# Editing a nanobody against ribosomal protein bS6

The surface in question spans two helical stretches and nearby loops of small ribosomal subunit protein bS6 from Candidatus Glassbacteria. It is rich in charged side chains, with isoleucines among them.

Target sequence: MKKYEIVLLLDPTIGDSDIEAAFESVLEILRGQGTEIIQSETLDWGKRKLAYPVKKKETAYYRIFRFNAKTQVIGEIERRLRIDERVLRSMIVLYDPDAEKPIKPAEAKE

Starting nanobody: QVQLQESGGGLVQAGGSLRLSCAASGNILRTSFMGWYRQAPGKEREFVAAIGIRGRTEYADSVKGRFTISRDNAKNTVYLQMNSLKPEDTAVYYCASLTRNYWGQGTQVTVSS

In silico complex, binder last:
């Protein structure tokens, strides 16, 4: 088991009434592969303006999950998320606590 | 309470075609992306094809150009059209909800030379 972080950007046109079901679908995908979601470390940034358009969208629902999983299931998770048309972008990386050392925010003003 | 039931498997000669169906109970297709996997004797289950809620598809390299996944939401059914079948396509084919991780019981496809 290793610790991972997934960054999810979901399509803003899903609408507020459906967005929680969409994120729950991602959690079901992760749990179905035997992952352990670390719920206390979930970061919900809400609907945010993107620094650049992704798939022609200028906003997205932005959420970060951290979870423990066997490395061999990551490829299947990525496949399932790639097929989910509600997902504008997903990125799974190994979680490295040392990478949390002070790093300046990349957010540009304006 | 969700059930997935595959059908349309059978024996077919190499070069032939077969169409698998996956009937779902309930309205699962409106909220689920679906897939087909297969497992040959002595091998691990492998990905074959997937289709998203709005129709985006993905295929394993070994079946691209020969297999086509489709969905009919009105009939609550997913299909796998298999053309130019080869003996190495012989396997039990499983339908799955990739959103909910539900699996069917499987249907046998046997391709004879």
């Amino acid at each position: 088991m290793k610790k991972y972080e997934i960054v999810l950007l979901l399509d803003p046109t899903i609408g507020d009434s459906d967005i929680e079901a969409a994120f729950e679908s991602v959690l079901e995908i992760l749990r179905g592969q035997g992952t352990e979601i670390i719920q206390s470390e979930t970061l919900d940034w809400g609907k945010r303006k993107l620094a650049y358009p992704v798939k022609k969208k200028e906003t997205a629902y932005y959420r970060i999950f951290r979870f423990n999983a066997k490395t061999q299931v990551i490829g299947e998770i990525e496949r399932r998320l790639r097929i989910d048309e509600r997902v504008l972008r997903s990125m799974i990386v190994l979680y490295d606590p040392d990478a949390e050392k002070p790093i300046k925010p990349a957010e540009a003003k304006e | 309470q969700v059930q997935l039931q595959e059908s349309g498997g059978g024996l077919v000669q190499a070069g032939g075609s077969l169409r698998l169906s996956c009937a779902a109970s309930g309205n699962i297709l409106r909220t689920s992306f679906m897939g087909w996997y297969r497992q040959a004797p002595g091998k691990e289950r492998e990905f074959v094809a997937a289709i998203g809620i709005r129709g985006r598809t993905e295929y394993a390299d070994s079946v691209k150009g020969r297999f086509t996944i489709s969905r009919d939401n009105a009939k609550n059914t997913v299909y796998l059209q298999m053309n130019s079948l080869k003996p190495e396509d012989t396997a039990v084919y499983y339908c799955a909800s990739l959103t909910r991780n539900y699996w069917g019981q499987g249907t046998q496809v046997t391709v004879s030379s």

Every structure and change in binding here comes from computation, not measurement. Numbering runs sequentially along each chain rather than by an antibody scheme. Each design edits the parent sequence, the best nanobody so far, which at first has no reliably modelled position on the target.

## p.Glu58Asp and p.Leu98Gln

Are p.Glu58Asp in CDR2 and p.Leu98Gln in CDR3 a good idea for binding? A bad idea: predicted binding drops. One shortens an acid and the other makes a hydrophobic position polar, but neither sequence docks convincingly, so contacts cannot explain the result. The parent sequence stays.

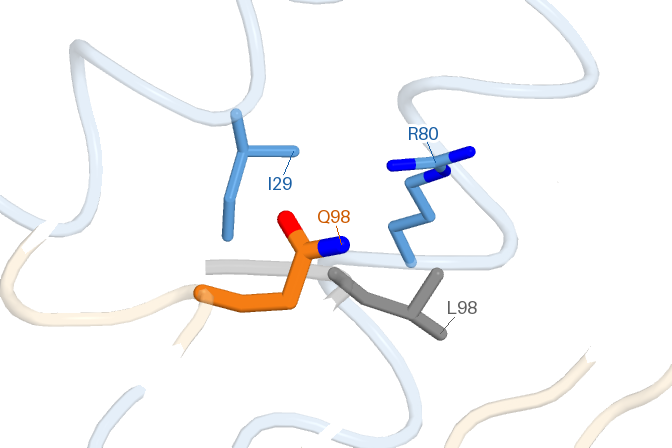
The p.Leu98Gln edit near target Ile29 and Arg80, with the old side chain gray, the new one orange and target residues blue. Dashes in these pictures mark polar contacts in a single prediction; the description keeps to bonds found in a majority of the models.

## p.Arg56Lys and p.Thr99Val

What do p.Arg56Lys in CDR2 and p.Thr99Val in CDR3 do to complex formation? They are predicted to favour it, and a credible complex appears. Binder Lys56 lies against target Ile83 and Glu85, hydrogen-bonds to the Arg82 backbone and bonds to Glu85 through its own backbone, despite the like charge of target Lys55 nearby. Binder Val99 rests on target Ser25 and Glu28. The credit is joint, and both edits carry forward.

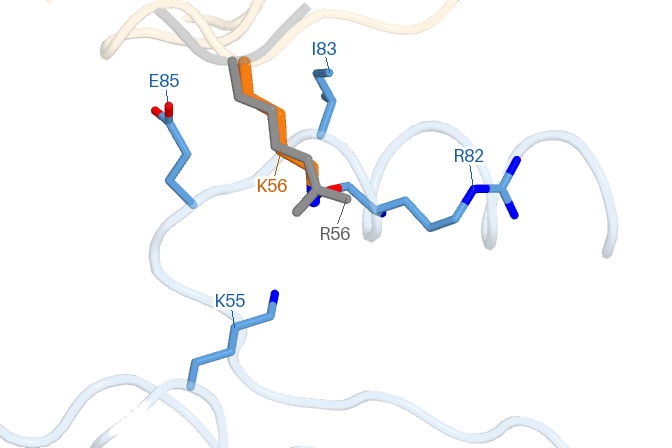
The p.Arg56Lys edit with target Lys55, Arg82, Ile83 and Glu85.

## p.Lys56Trp

Is p.Lys56Trp likely to harm binding? Yes, predicted binding falls sharply, and the docking becomes unreliable. A rigid, bulky ring probably cannot copy the flexible lysine's reach past target Ile83 to the Arg82 backbone. Lysine stays.

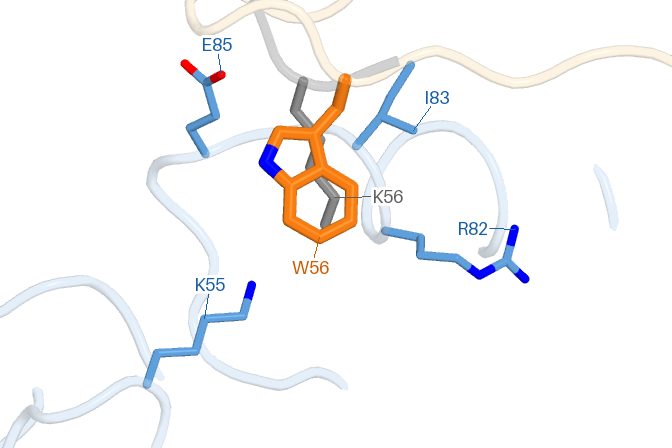
The p.Lys56Trp edit with target Lys55, Arg82, Ile83 and Glu85.

## p.Gly55Ser and p.Lys56Gln

If CDR2 carried p.Gly55Ser and p.Lys56Gln, would binding get stronger? No, it is predicted to weaken greatly, leaving no dependable complex. Both original backbones bond to target Glu85. Adding a side chain at one position or removing the charge at the other could be responsible. Both edits are dropped.

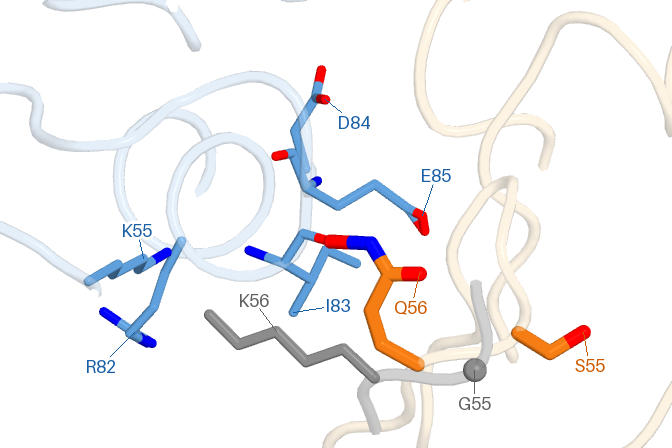
The p.Gly55Ser and p.Lys56Gln edits near target Lys55, Arg82, Ile83 and Glu85.

## p.Gly55Asn

Is p.Gly55Asn likely to make the binder stickier? No, predicted binding is about unchanged. The glycine's backbone bond to target Glu85 gives way to a glancing contact, so that bond seems dispensable on its own. The parent sequence keeps glycine.

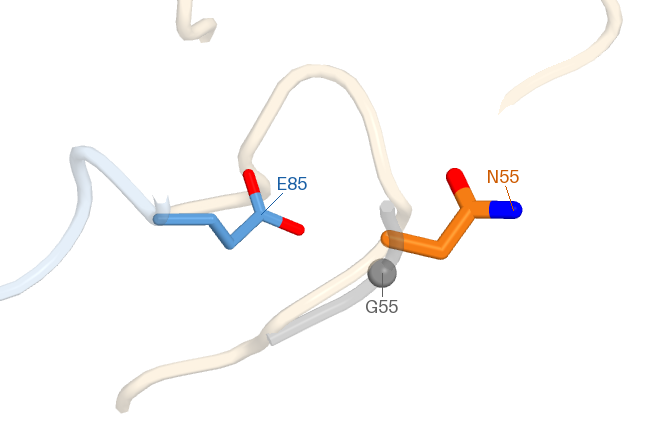
The p.Gly55Asn edit beside target Glu85.

## p.Arg54Gly and p.Leu98Phe

What would you expect from p.Arg54Gly in CDR2 with p.Leu98Phe in CDR3? Predicted binding weakens greatly, with no trustworthy placement. In the parent sequence, Arg54 lies against target Glu85 and Leu98 against target Arg80, each adding a backbone hydrogen bond. A looser CDR2 or a crowded CDR3 could explain the loss. Neither edit is kept.

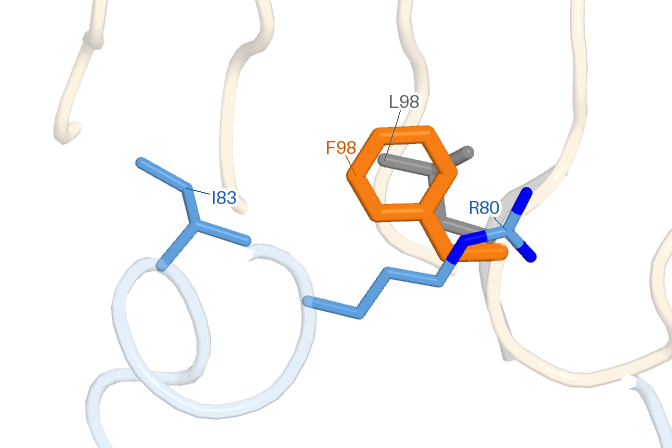
The p.Leu98Phe edit near target Arg80 and Ile83.

## p.Ile53Pro

Is p.Ile53Pro in CDR2 a good idea? A bad one: predicted binding plunges, and the complex becomes uncertain. The isoleucine only grazes target Glu85, but proline restricts the backbone and lacks an amide hydrogen, so it may distort the loop. It is discarded.

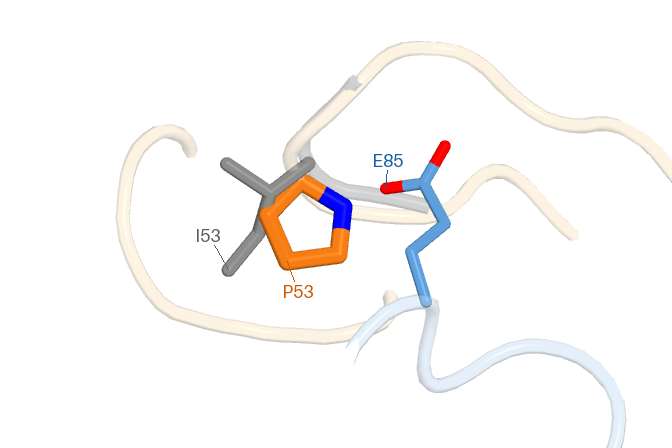
The p.Ile53Pro variant laid onto the earlier design's pose, beside target Glu85.

## p.Ile53Phe

How does p.Ile53Phe affect complex formation? It is predicted to favour it. Where isoleucine made a marginal contact, phenylalanine bonds through its backbone to target Glu85 and lies against Arg86, plausibly because a flat ring suits arginine. Binder Phe33 also gains contact with target Arg80, and binder Arg54 forms a salt bridge with target Asp11, while binder Val99 leaves target Glu28. This becomes the parent sequence.

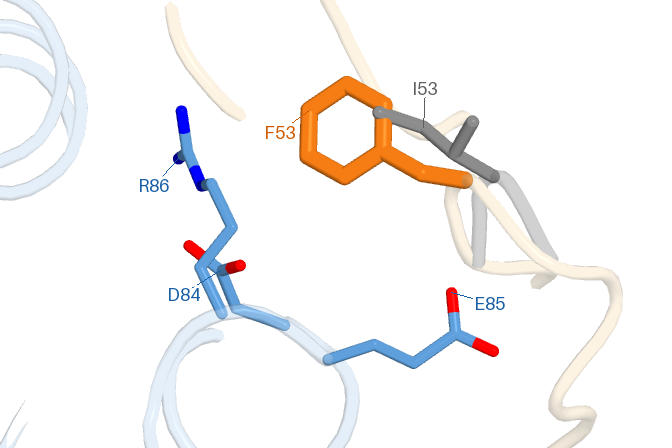
The p.Ile53Phe edit with target Asp84, Glu85 and Arg86.

## p.Phe53Tyr

Is p.Phe53Tyr likely to be harmful? Yes, predicted binding declines. The backbone bond to target Glu85 survives, but the ring loses Arg86, perhaps displaced by its added hydroxyl. Binder Arg54 loses its salt bridge to target Asp11, while binder Glu58 gains one with target Arg79. Phenylalanine stays.

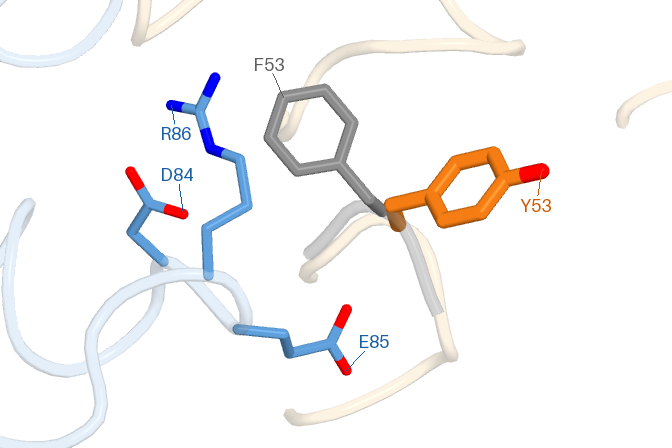
The p.Phe53Tyr edit with target Asp84, Glu85 and Arg86.

## p.Arg100Tyr

With p.Arg100Tyr in CDR3, would binding get stronger? Yes, according to the prediction. The arginine has no lasting target contact, whereas tyrosine rests on target Glu28, probably offering a broader, firmer surface. Binder Val99 shifts from target Ile29 to Ser25, and the bridge between binder Arg54 and target Asp11 disappears, so it seems inessential. The edit carries forward.

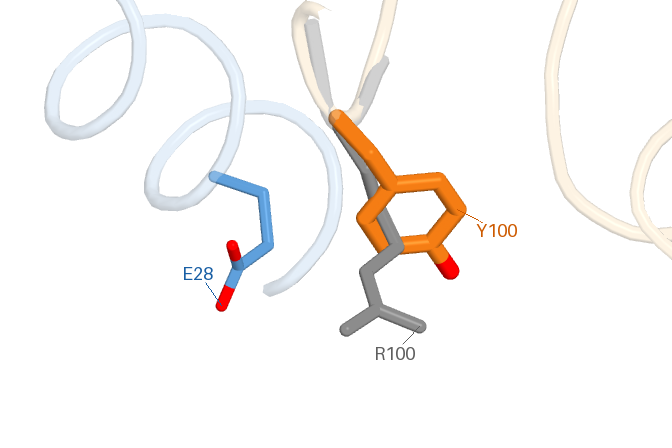
The p.Arg100Tyr edit beside target Glu28.

## p.Phe33Gly

Is p.Phe33Gly in CDR1 likely to make the binder stickier? Yes, it is predicted to be stickier. That is surprising, since the phenylalanine touches target Ile29, Arg80, Ile83 and Asp84, and glycine makes no steady contact. Removing the ring may let neighbours settle: binder Thr31 gains a backbone bond to target Arg86, and binder Val99 returns to target Ile29. Glycine joins the parent sequence.

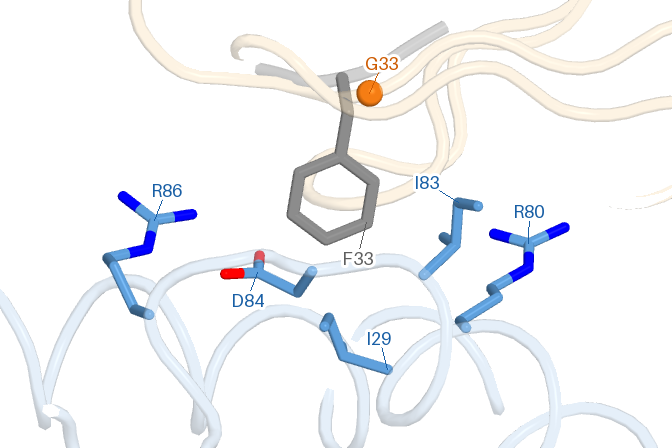
The p.Phe33Gly edit with target Ile29, Arg80, Ile83, Asp84 and Arg86.

## p.Val99Met

What would you expect p.Val99Met to do to binding strength? The prediction is that it weakens. Methionine trades valine's packing on target Ile29 for contact with Ser25 and a backbone-to-backbone bond with Ile29, while binder Phe53 gains contact with target Glu85. These gains apparently fail to repay the lost hydrophobic fit. Valine stays.

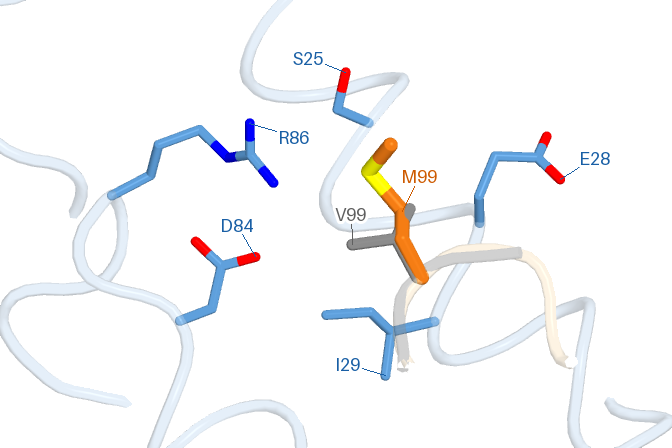
The p.Val99Met edit with target Ser25, Glu28 and Ile29.

## p.Val99Arg

Is p.Val99Arg a good idea or a bad one? Neither, really: predicted binding holds steady. Arginine also gives up target Ile29, but lies along Ser25 and Glu28, hydrogen-bonding to the first and forming a salt bridge with the second. These may offset both the lost packing and repulsion from nearby target Arg86. The parent sequence is unchanged.

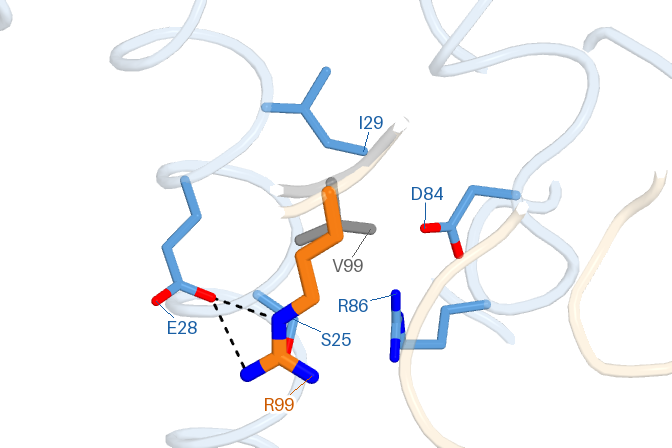
The p.Val99Arg edit with target Ser25, Glu28, Ile29 and Arg86.

## p.Lys56Arg

What does p.Lys56Arg do to complex formation? It is predicted to leave it about the same. The restored arginine repeats lysine's contacts with target Arg82, Ile83 and Glu85, and is likewise near target Lys55. This hints that p.Thr99Val drove the earlier paired gain, though the surrounding sequence has since changed. Lysine is retained.

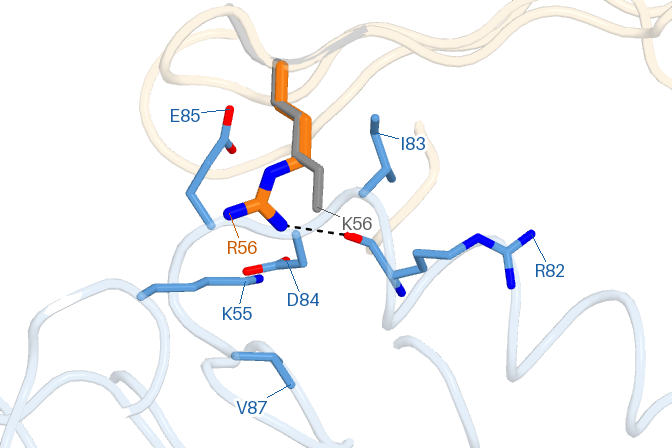
The p.Lys56Arg edit with target Lys55, Arg82, Ile83 and Glu85.

## p.Gly55Ala

Is p.Gly55Ala likely to harm binding? No, it is predicted to be neutral. Alanine preserves the backbone bond to target Glu85, so there seems to be room for a methyl group. With no gain, glycine stays.

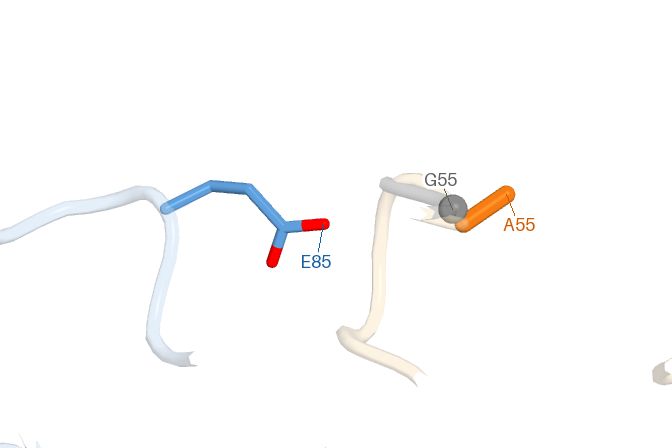
The p.Gly55Ala edit beside target Glu85.

## p.Thr31Gln

If CDR1 carried p.Thr31Gln, would binding get stronger? No, predicted binding stays about the same. Threonine's backbone bond to target Arg86 fades to a faint touch, suggesting that the bond contributes little alone. The edit is not adopted.

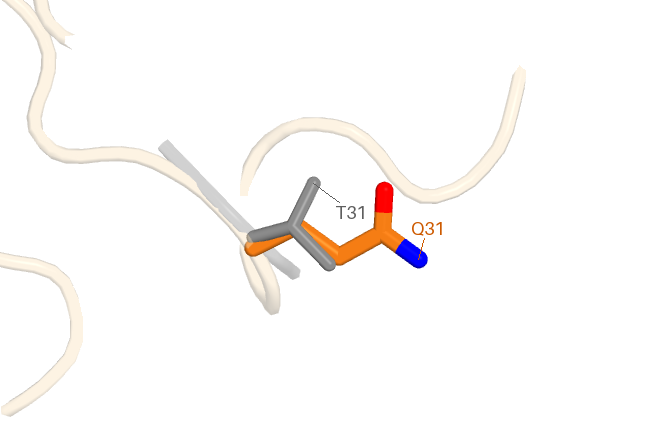
The p.Thr31Gln edit, with no target residue close enough to be drawn.

## What this target wants from a binder

The best design carries p.Phe33Gly, p.Ile53Phe, p.Arg56Lys, p.Thr99Val and p.Arg100Tyr. Its interface is confidently modelled, and its predicted binding far exceeds the starting nanobody's.

Final nanobody: QVQLQESGGGLVQAGGSLRLSCAASGNILRTSGMGWYRQAPGKEREFVAAIGFRGKTEYADSVKGRFTISRDNAKNTVYLQMNSLKPEDTAVYYCASLVYNYWGQGTQVTVSS

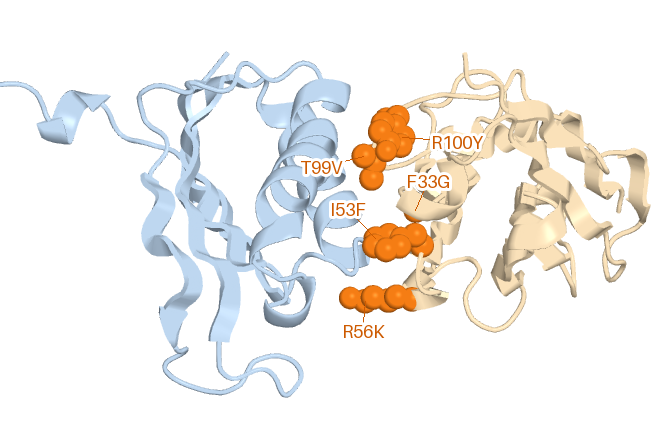
The whole final complex, with the target pale blue, the binder pale orange and side chains that differ from the start as orange spheres.

The predictions favour a CDR2 whose backbone, from positions 53 to 56, hydrogen-bonds to target Glu85. They prefer phenylalanine at 53 against target Arg86, and a long, basic side chain at 56 reaching the target Arg82 backbone. Position 55 tolerates glycine, alanine or asparagine. Binder Glu58 forms salt bridges with target Arg79 and Arg82, while framework Tyr37 and Phe47 meet target Glu76 and Arg79, respectively.

In CDR3, binder Leu98 and Asn101 engage target Arg80, with Asn101 also bonding to the Gly32 backbone. Position 99 suits valine against target Ile29, or arginine paired with target Glu28. Tyrosine is favoured over arginine at 100, although its Glu28 contact does not persist in the final model. In CDR1, glycine is favoured over phenylalanine at 33.

The predictions argue against proline or tyrosine at 53, tryptophan at 56 and methionine at 99. The paired edits at 54 and 98, at 55 and 56, and at 58 and 98 are also disfavoured, though their individual effects remain unknown.